Interviewer: The target is the PTS lactose/cellobiose transporter subunit IIA from Entomoplasmatales: MEKVSTIDISMQLIGISGDSKATALVAIKKAKSGDFDKAWELCNTAKEKLTEVHKIHAEIIQTEAAGKNYDINTLYIHAQDHFTSAMIINDLAENIIELYELNKK

The starting binder is a nanobody, numbered sequentially along its chain: EVQLVESGGGVVQPGGSLRLSCAASGSFDSINIMAWYRQAPGKQRELVALILSDGFIYSADSVKGRFTISRVNAKDTVYLQMNSLRPEDTALYYCYMRVYSSSGTDAYWGQGTLVTVSS

Backbone model:
Amino acid sequence: MEKVSTIDISMQLIGISGDSKATALVAIKKAKSGDFDKAWELCNTAKEKLTEVHKIHAEIIQTEAAGKNYDINTLYIHAQDHFTSAMIINDLAENIIELYELNKK
Amino acid sequence: EVQLVESGGGVVQPGGSLRLSCAASGSFDSINIMAWYRQAPGKQRELVALILSDGFIYSADSVKGRFTISRVNAKDTVYLQMNSLRPEDTALYYCYMRVYSSSGTDAYWGQGTLVTVSS
């Protein structure tokens, strides 16, 4: 009956996922300009931020497994989209950086 | 360093309107989240409304239909138009922004602007 608020969790998911995505996109730009040391450094930073988001997501799962119901609203749904986008961008960034490295001799 | 400059608070009668504004200044690349929070005496700080860089908007149920958030990206400014104000809207209103810059990503808070709704 009583629902657990999702506002704080959603702000965390959006914020940290956004940080990860922005960092991964900059990593790709560094690879494009030939700075592969910085590109991989930033790529790893983006992955560390994604690990933080995974921890928040795990807490959500544990709370629901304990029988508590989260309040599902448009903010929470949109926050999950940001989390998914960050995972996808991080996977692509690694491959894009590798492609730039292969195209340089 | 990023600074948030808030304005627009004040004293207003029930049913009245106020427009809050908050501008970011300093060195940064982009702003991911712009939001307004509020804290009434004896209560926890709560989200009032937010607007994301992708255009997504969310408002708390207690202010839906009465408060409108907007942003002007060219000026790095977020607004909160507050209509049909009620005494329970009396609070210290805080601007919040999550900002990306060359030194990393950080969250910033304004110092707060007081809104008092009383007869």

Where do they meet?

Designer: On a mostly helical face of the target. Its Ile7, Met11, Ile14 and Leu75 form a hydrophobic patch, covered mainly by the nanobody's CDR1, CDR2 and framework. CDR2 also reaches target His78 and His82, while CDR3 lies over target Gly15 and Asp19. All structures and outcomes here are computer predictions, based on how a model rates the interface rather than on measurement.

Interviewer: What does Arg98Asp/Thr105Ala do in the binder's CDR3?

Designer: Predicted binding is essentially unchanged, so the start remains the current lead. Arg98's salt bridge to target Asp19 and hydrogen bond to the Gly15 backbone disappear, but Ala105 gains a backbone hydrogen bond to Asp19, which may compensate.

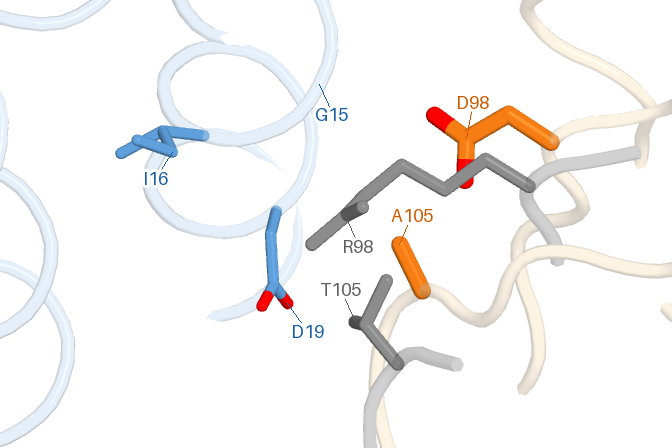
Arg98Asp/Thr105Ala near target Gly15 and Asp19, with old side chains gray, new ones orange and target residues blue. In every panel, a dashed line is a polar contact in that particular model; the description keeps to bonds found in a majority of the models.

Interviewer: And Tyr58Phe/Tyr100Pro, in CDR2 and CDR3?

Designer: This mutant is favored by the calculation and becomes the current lead. Phe58 keeps target Ile7 and Leu75 and adds Asn73. Pro100 gives up tyrosine's packing against target Ala22 and Val26, but neighboring Ser101 gains a backbone hydrogen bond to Asp19. Proline may stiffen the loop helpfully, though this pair alone cannot assign credit.

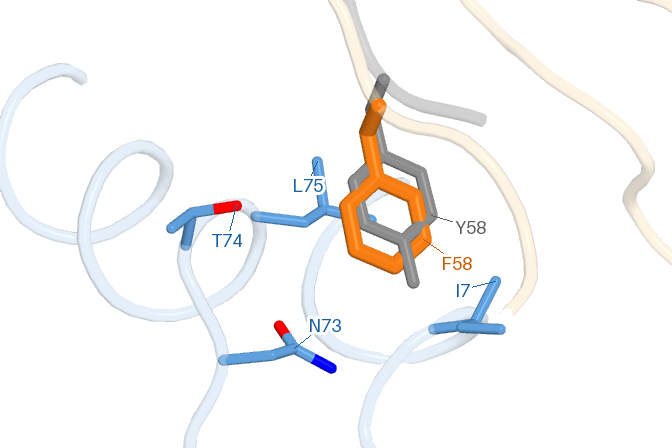
Tyr58Phe beside target Ile7, Asn73 and Leu75.

Interviewer: What about Asp54Leu in CDR2?

Designer: It is predicted to weaken binding sharply, and the model cannot place the nanobody reliably. Asp54 hydrogen-bonds to target His78 and His82. Leucine cannot, which probably removes an anchor.

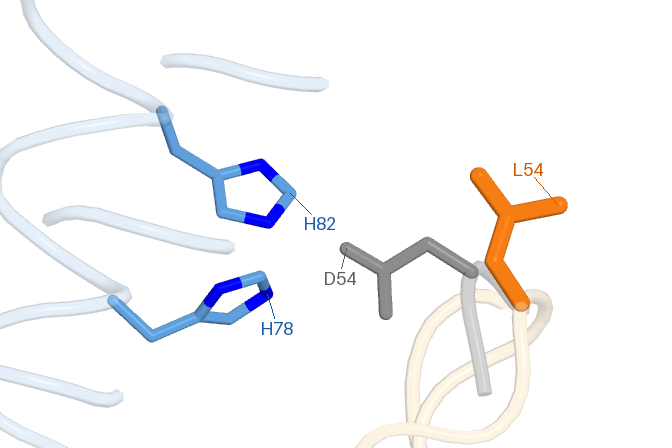
Asp54Leu beside target His78 and His82.

Interviewer: How does Asn32Trp/Phe58Leu fare?

Designer: It is strongly disfavored, with no dependable binding arrangement. Asn32 in CDR1 only grazes target Ile14 and Gly18, so tryptophan might crowd that helix, while leucine removes the ring lying against Leu75. Either could be responsible.

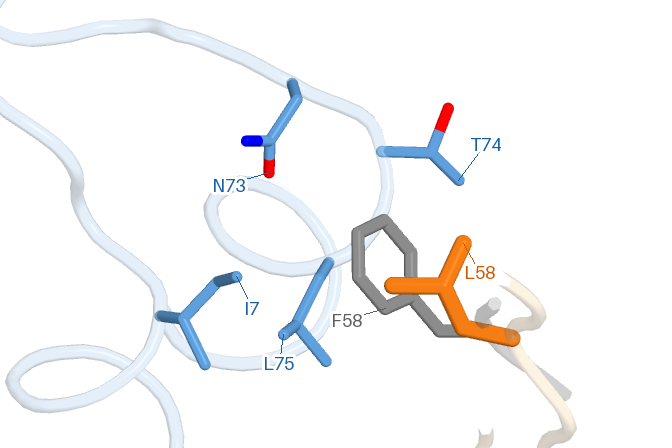
Phe58Leu beside target Ile7, Asn73 and Leu75.

Interviewer: And Asn32Val/Ser102Val?

Designer: Predicted binding is reduced. Val32 makes no lasting contact, and CDR3 position 102 leaves target Thr23 to brush Val26. Binder Thr105 picks up Asp19, but Arg98 and Ser101 lose their hydrogen bonds to Gly15 and Asp19, suggesting a shifted loop.

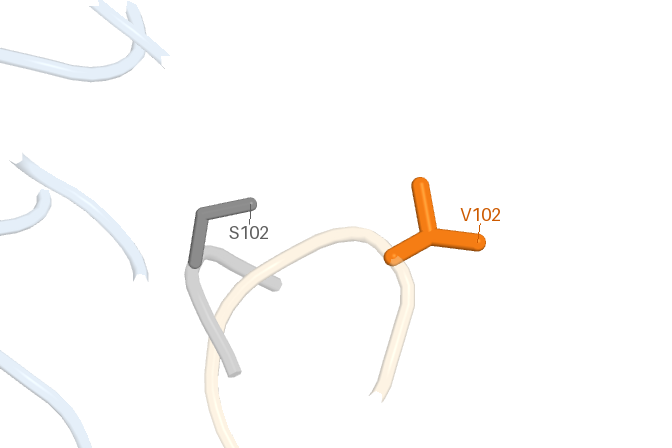
Ser102Val, with the old binder laid onto the new pose and no target residue near enough to draw.

Interviewer: What happens with Leu52Asp in CDR2?

Designer: It is expected to hurt. Leu52 rests against target Ile14, whereas aspartate bonds to His78 and His82. Binder Asp54 loses His78, so the two carboxylates seem to compete. The hydrogen bonds from Arg98 to Gly15 and Ser101 to Asp19 also go.

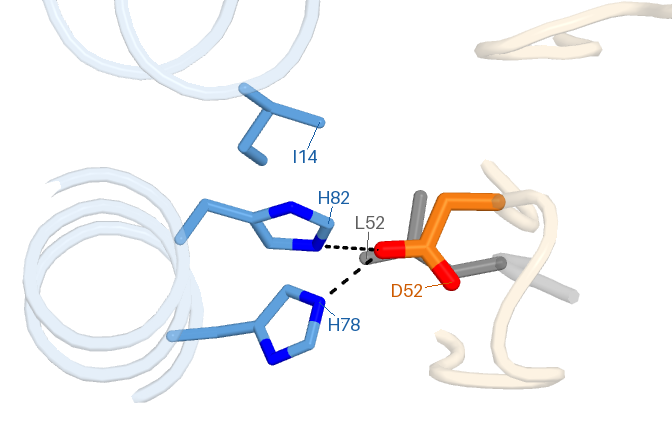
Leu52Asp among target Ile14, His78 and His82.

Interviewer: And Pro100Asn?

Designer: It is inferior by the score. Proline lightly touches target Gly18, Asp19 and Ala22, while asparagine finds no consistent partner. Ser101 loses its bond to Asp19, plausibly because the backbone is less constrained.

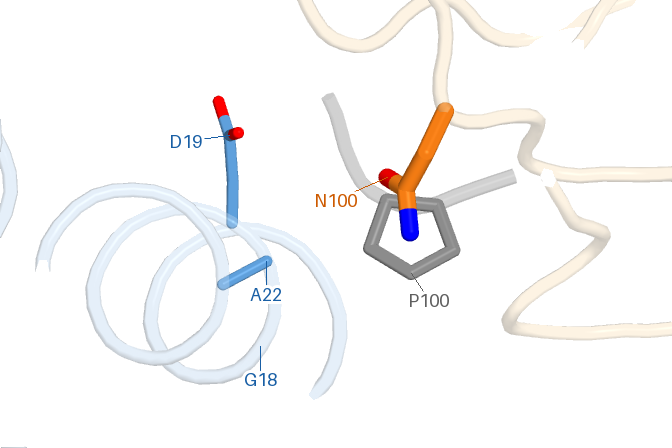
Pro100Asn near target Gly18, Asp19 and Ala22.

Interviewer: What does Phe58Tyr, restoring the original residue, do?

Designer: Predicted binding is about the same, and Phe58 stays. Tyrosine keeps target Leu75 but loses Ile7 and Asn73. Either ring seems adequate, which points to Pro100 as the main source of the earlier gain.

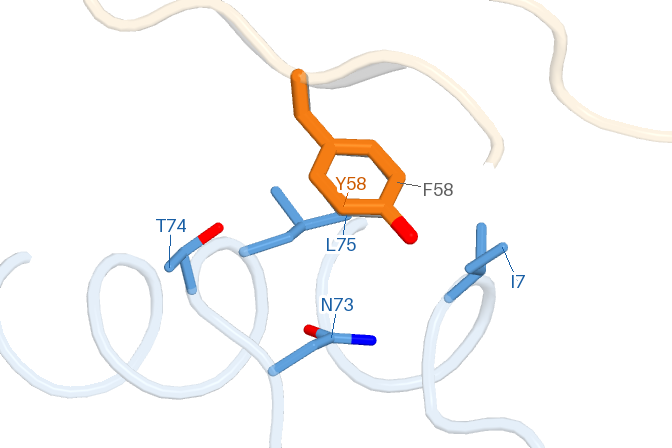
Phe58Tyr beside target Ile7, Asn73 and Leu75.

Interviewer: How about Phe56Leu/Arg98Lys?

Designer: The calculation disfavors it. Phe56 in CDR2 covers target Thr74, Leu75 and His78, but leucine reaches only His78. Lysine keeps the Asp19 salt bridge without arginine's hold on Gly15. Both preserve the general chemistry while losing contacts, so the cost cannot be divided.

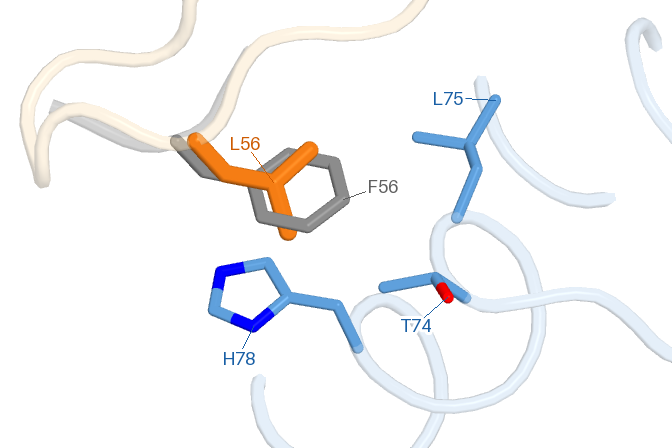
Phe56Leu beside target Thr74, Leu75 and His78.

Interviewer: And Asp54Ser/Phe58Met?

Designer: Predicted binding is greatly reduced, and the model settles on no trustworthy placement. Serine is uncharged and probably too short to bridge the target's two histidines, while methionine lacks a flat ring to lay against Leu75. Either or both could matter.

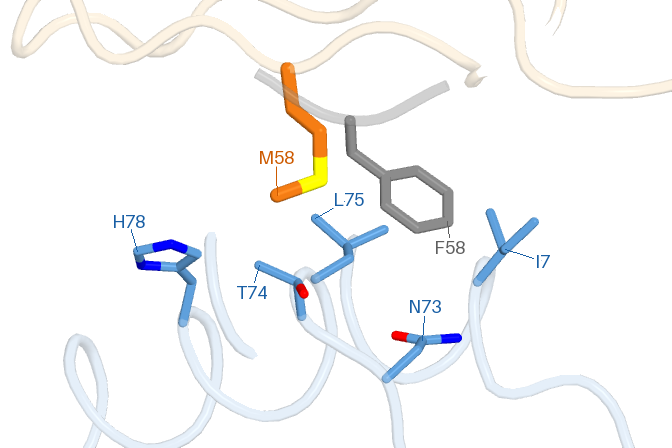
Phe58Met near target Ile7, Asn73, Leu75 and His78.

Interviewer: What about Asp54Glu/Ser102Asp?

Designer: The pair is predicted to weaken binding. Glu54 still bonds to both target histidines, but Asp102 leaves Thr23, and Arg98 and Ser101 lose their polar links to Gly15 and Asp19. The longer glutamate might shift the binder, or target Asp19 might repel the added charge.

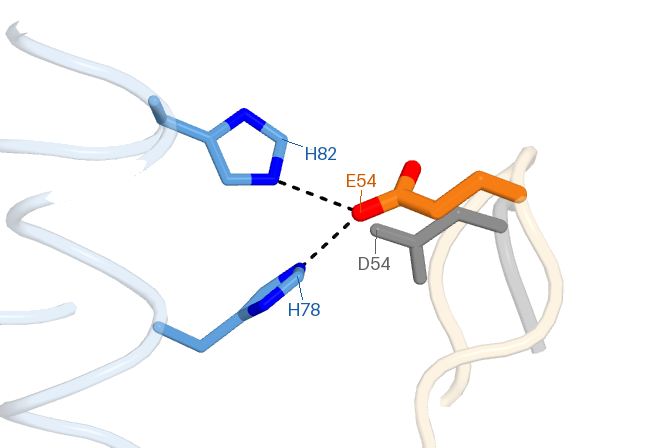
Asp54Glu beside target His78 and His82.

Interviewer: And Pro100Ile?

Designer: This mutant is inferior by the score. Isoleucine only skims target Ala22, and the polar links from Arg98 and Ser101 to Gly15 and Asp19 vanish. Hydrophobic bulk apparently cannot replace proline's backbone geometry.

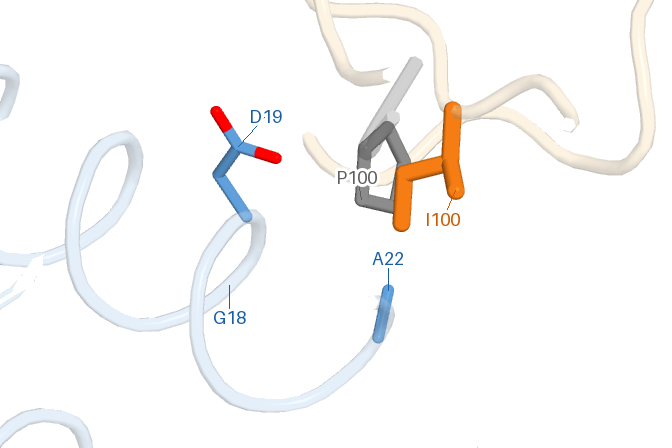
Pro100Ile near target Gly18, Asp19 and Ala22.

Interviewer: What does Leu50Phe do in CDR2?

Designer: It is expected to hurt badly, leaving the binder's position uncertain. Leu50 nestles against target Met11 and Leu75, where a larger, rigid ring probably lacks room.

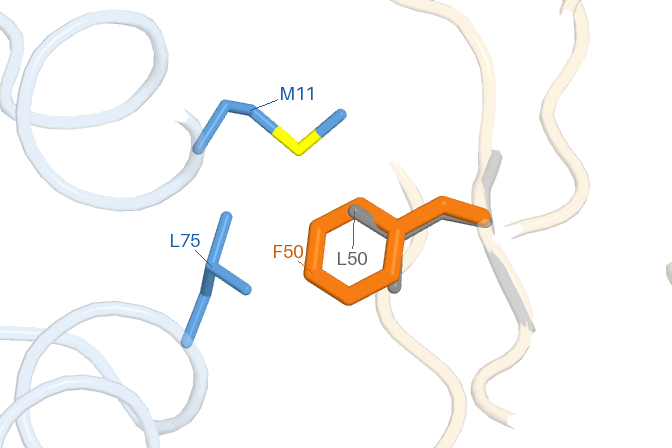
Leu50Phe near target Met11 and Leu75, with the variant laid onto the earlier design's pose.

Interviewer: And Ser102Val by itself?

Designer: Predicted binding is improved, and this becomes the current lead. Valine keeps serine's contact with target Thr23, whose methyl group may suit it, and adds a backbone hydrogen bond to Lys49. That implicates Asn32Val in the earlier pair's decline.

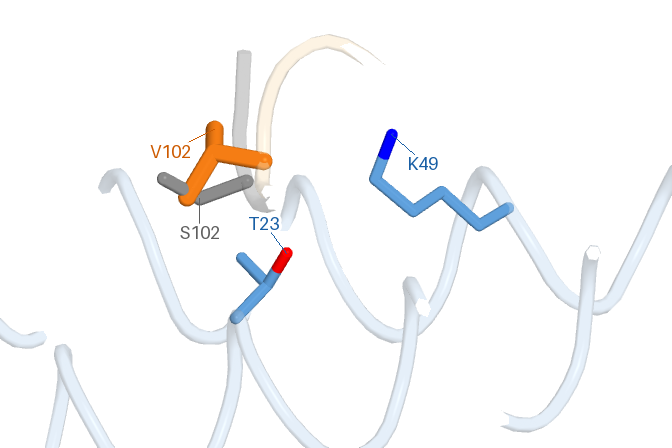
Ser102Val beside target Thr23 and Lys49.

Interviewer: How does Arg98Trp fare?

Designer: It is heavily disfavored by the calculation, and no convincing complex emerges. Arginine's links to target Gly15 and Asp19 cannot be kept. Since aspartate was tolerated here alongside Ala105, tryptophan's bulk probably matters beyond the lost charge.

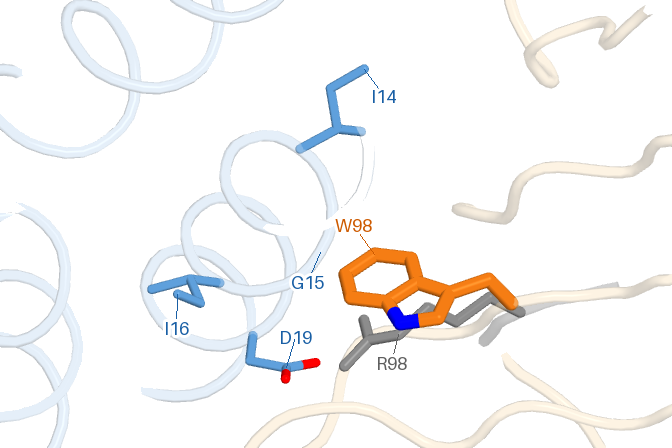
Arg98Trp near target Gly15 and Asp19, with the variant laid onto the earlier design's pose.

Interviewer: And Thr105Gly?

Designer: Predicted binding is effectively unchanged, so Thr105 stays. Threonine has no regular partner in the current lead. Glycine adds a backbone hydrogen bond to target Asp19, but extra flexibility may offset it.

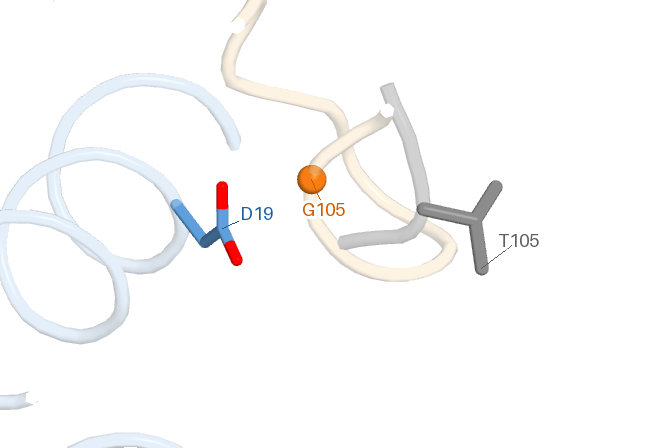
Thr105Gly beside target Asp19.

Interviewer: What about Phe58Ile?

Designer: It is far inferior by the score, with no reliable docking. Phe58 now lies against target Asn73 and Leu75. Isoleucine is also hydrophobic, so the flat aromatic shape seems to be what counts, consistent with the leucine and methionine mutants.

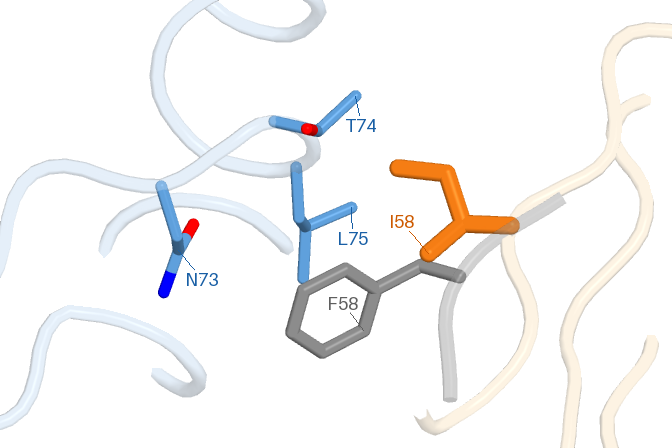
Phe58Ile beside target Asn73, Thr74 and Leu75.

Interviewer: And Pro100Val?

Designer: Predicted binding is sharply reduced. Proline now sits against target Gly18, whereas valine merely brushes Ala22. Thr105 gains bonds to Asp19, but Ser101 loses its own, and Val102 lets go of Thr23 and Lys49. Proline again appears to position its neighbors.

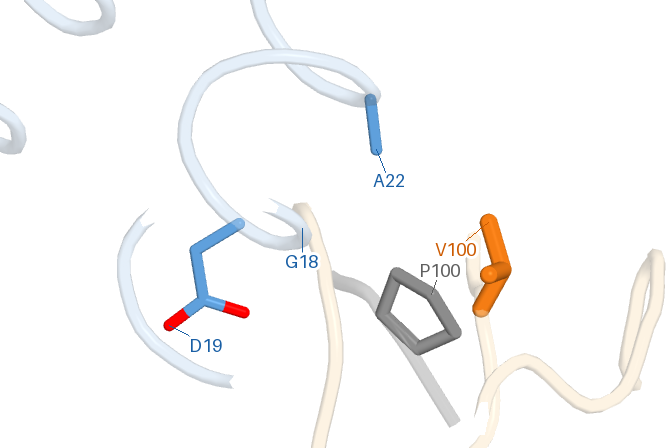
Pro100Val near target Gly18, Asp19 and Ala22.

Interviewer: What happens with Arg98Trp/Thr105Gly?

Designer: Together they are predicted to weaken binding greatly. Trp98 lies against target Gly15 without arginine's hydrogen bond or salt bridge, and Gly105 makes no stable contact. Ser101 loses Asp19 and Val102 loses Thr23. Glycine does not rescue the tryptophan.

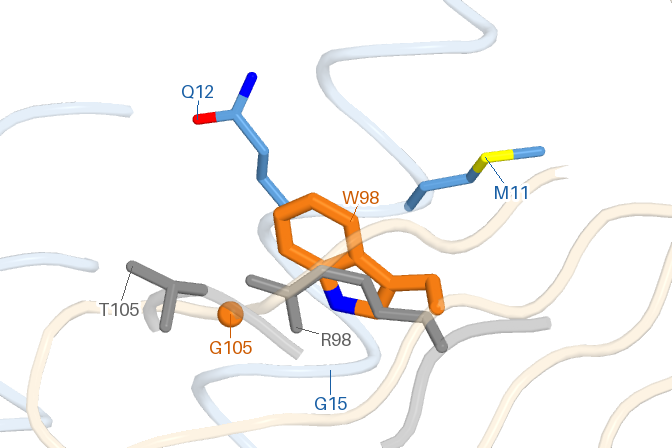
Arg98Trp/Thr105Gly near target Met11, Gln12 and Gly15, with the old binder laid onto the new pose.

Interviewer: Which design comes out on top?

Designer: Tyr58Phe/Tyr100Pro/Ser102Val, which is far superior to the start by the score, although its predicted interface is only moderately confident.

Its sequence is: EVQLVESGGGVVQPGGSLRLSCAASGSFDSINIMAWYRQAPGKQRELVALILSDGFIFSADSVKGRFTISRVNAKDTVYLQMNSLRPEDTALYYCYMRVPSVSGTDAYWGQGTLVTVSS

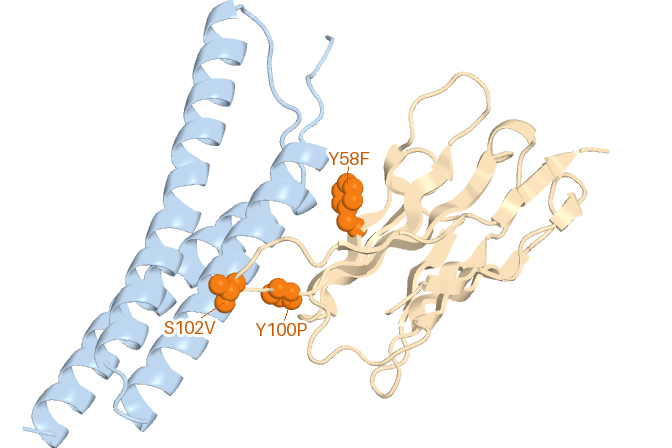
The final complex, with the target pale blue, the binder pale orange and side chains differing from the start as orange spheres.

Interviewer: What does this target want from a binder?

Designer: The predictions favor close-fitting hydrophobic cover for target Ile7, Met11, Ile14 and Leu75, supplied by binder Ile33, Leu47, Leu50 and Tyr96. They favor an aromatic ring at 58, probably another at 56, and aspartate at 54 facing the target's histidines. In CDR3, they favor proline at 100, apparently setting Ser101's backbone against target Asp19, and valine at 102 against Thr23. Arg98 suits Gly15 and Asp19, though its salt bridge is not always essential, and position 105 tolerates small residues.

They argue against bulky rings at 50 or 98, a second carboxylate at 52, leucine at 54, aliphatic side chains at 58, and replacing Asn32 with valine or giving up Pro100.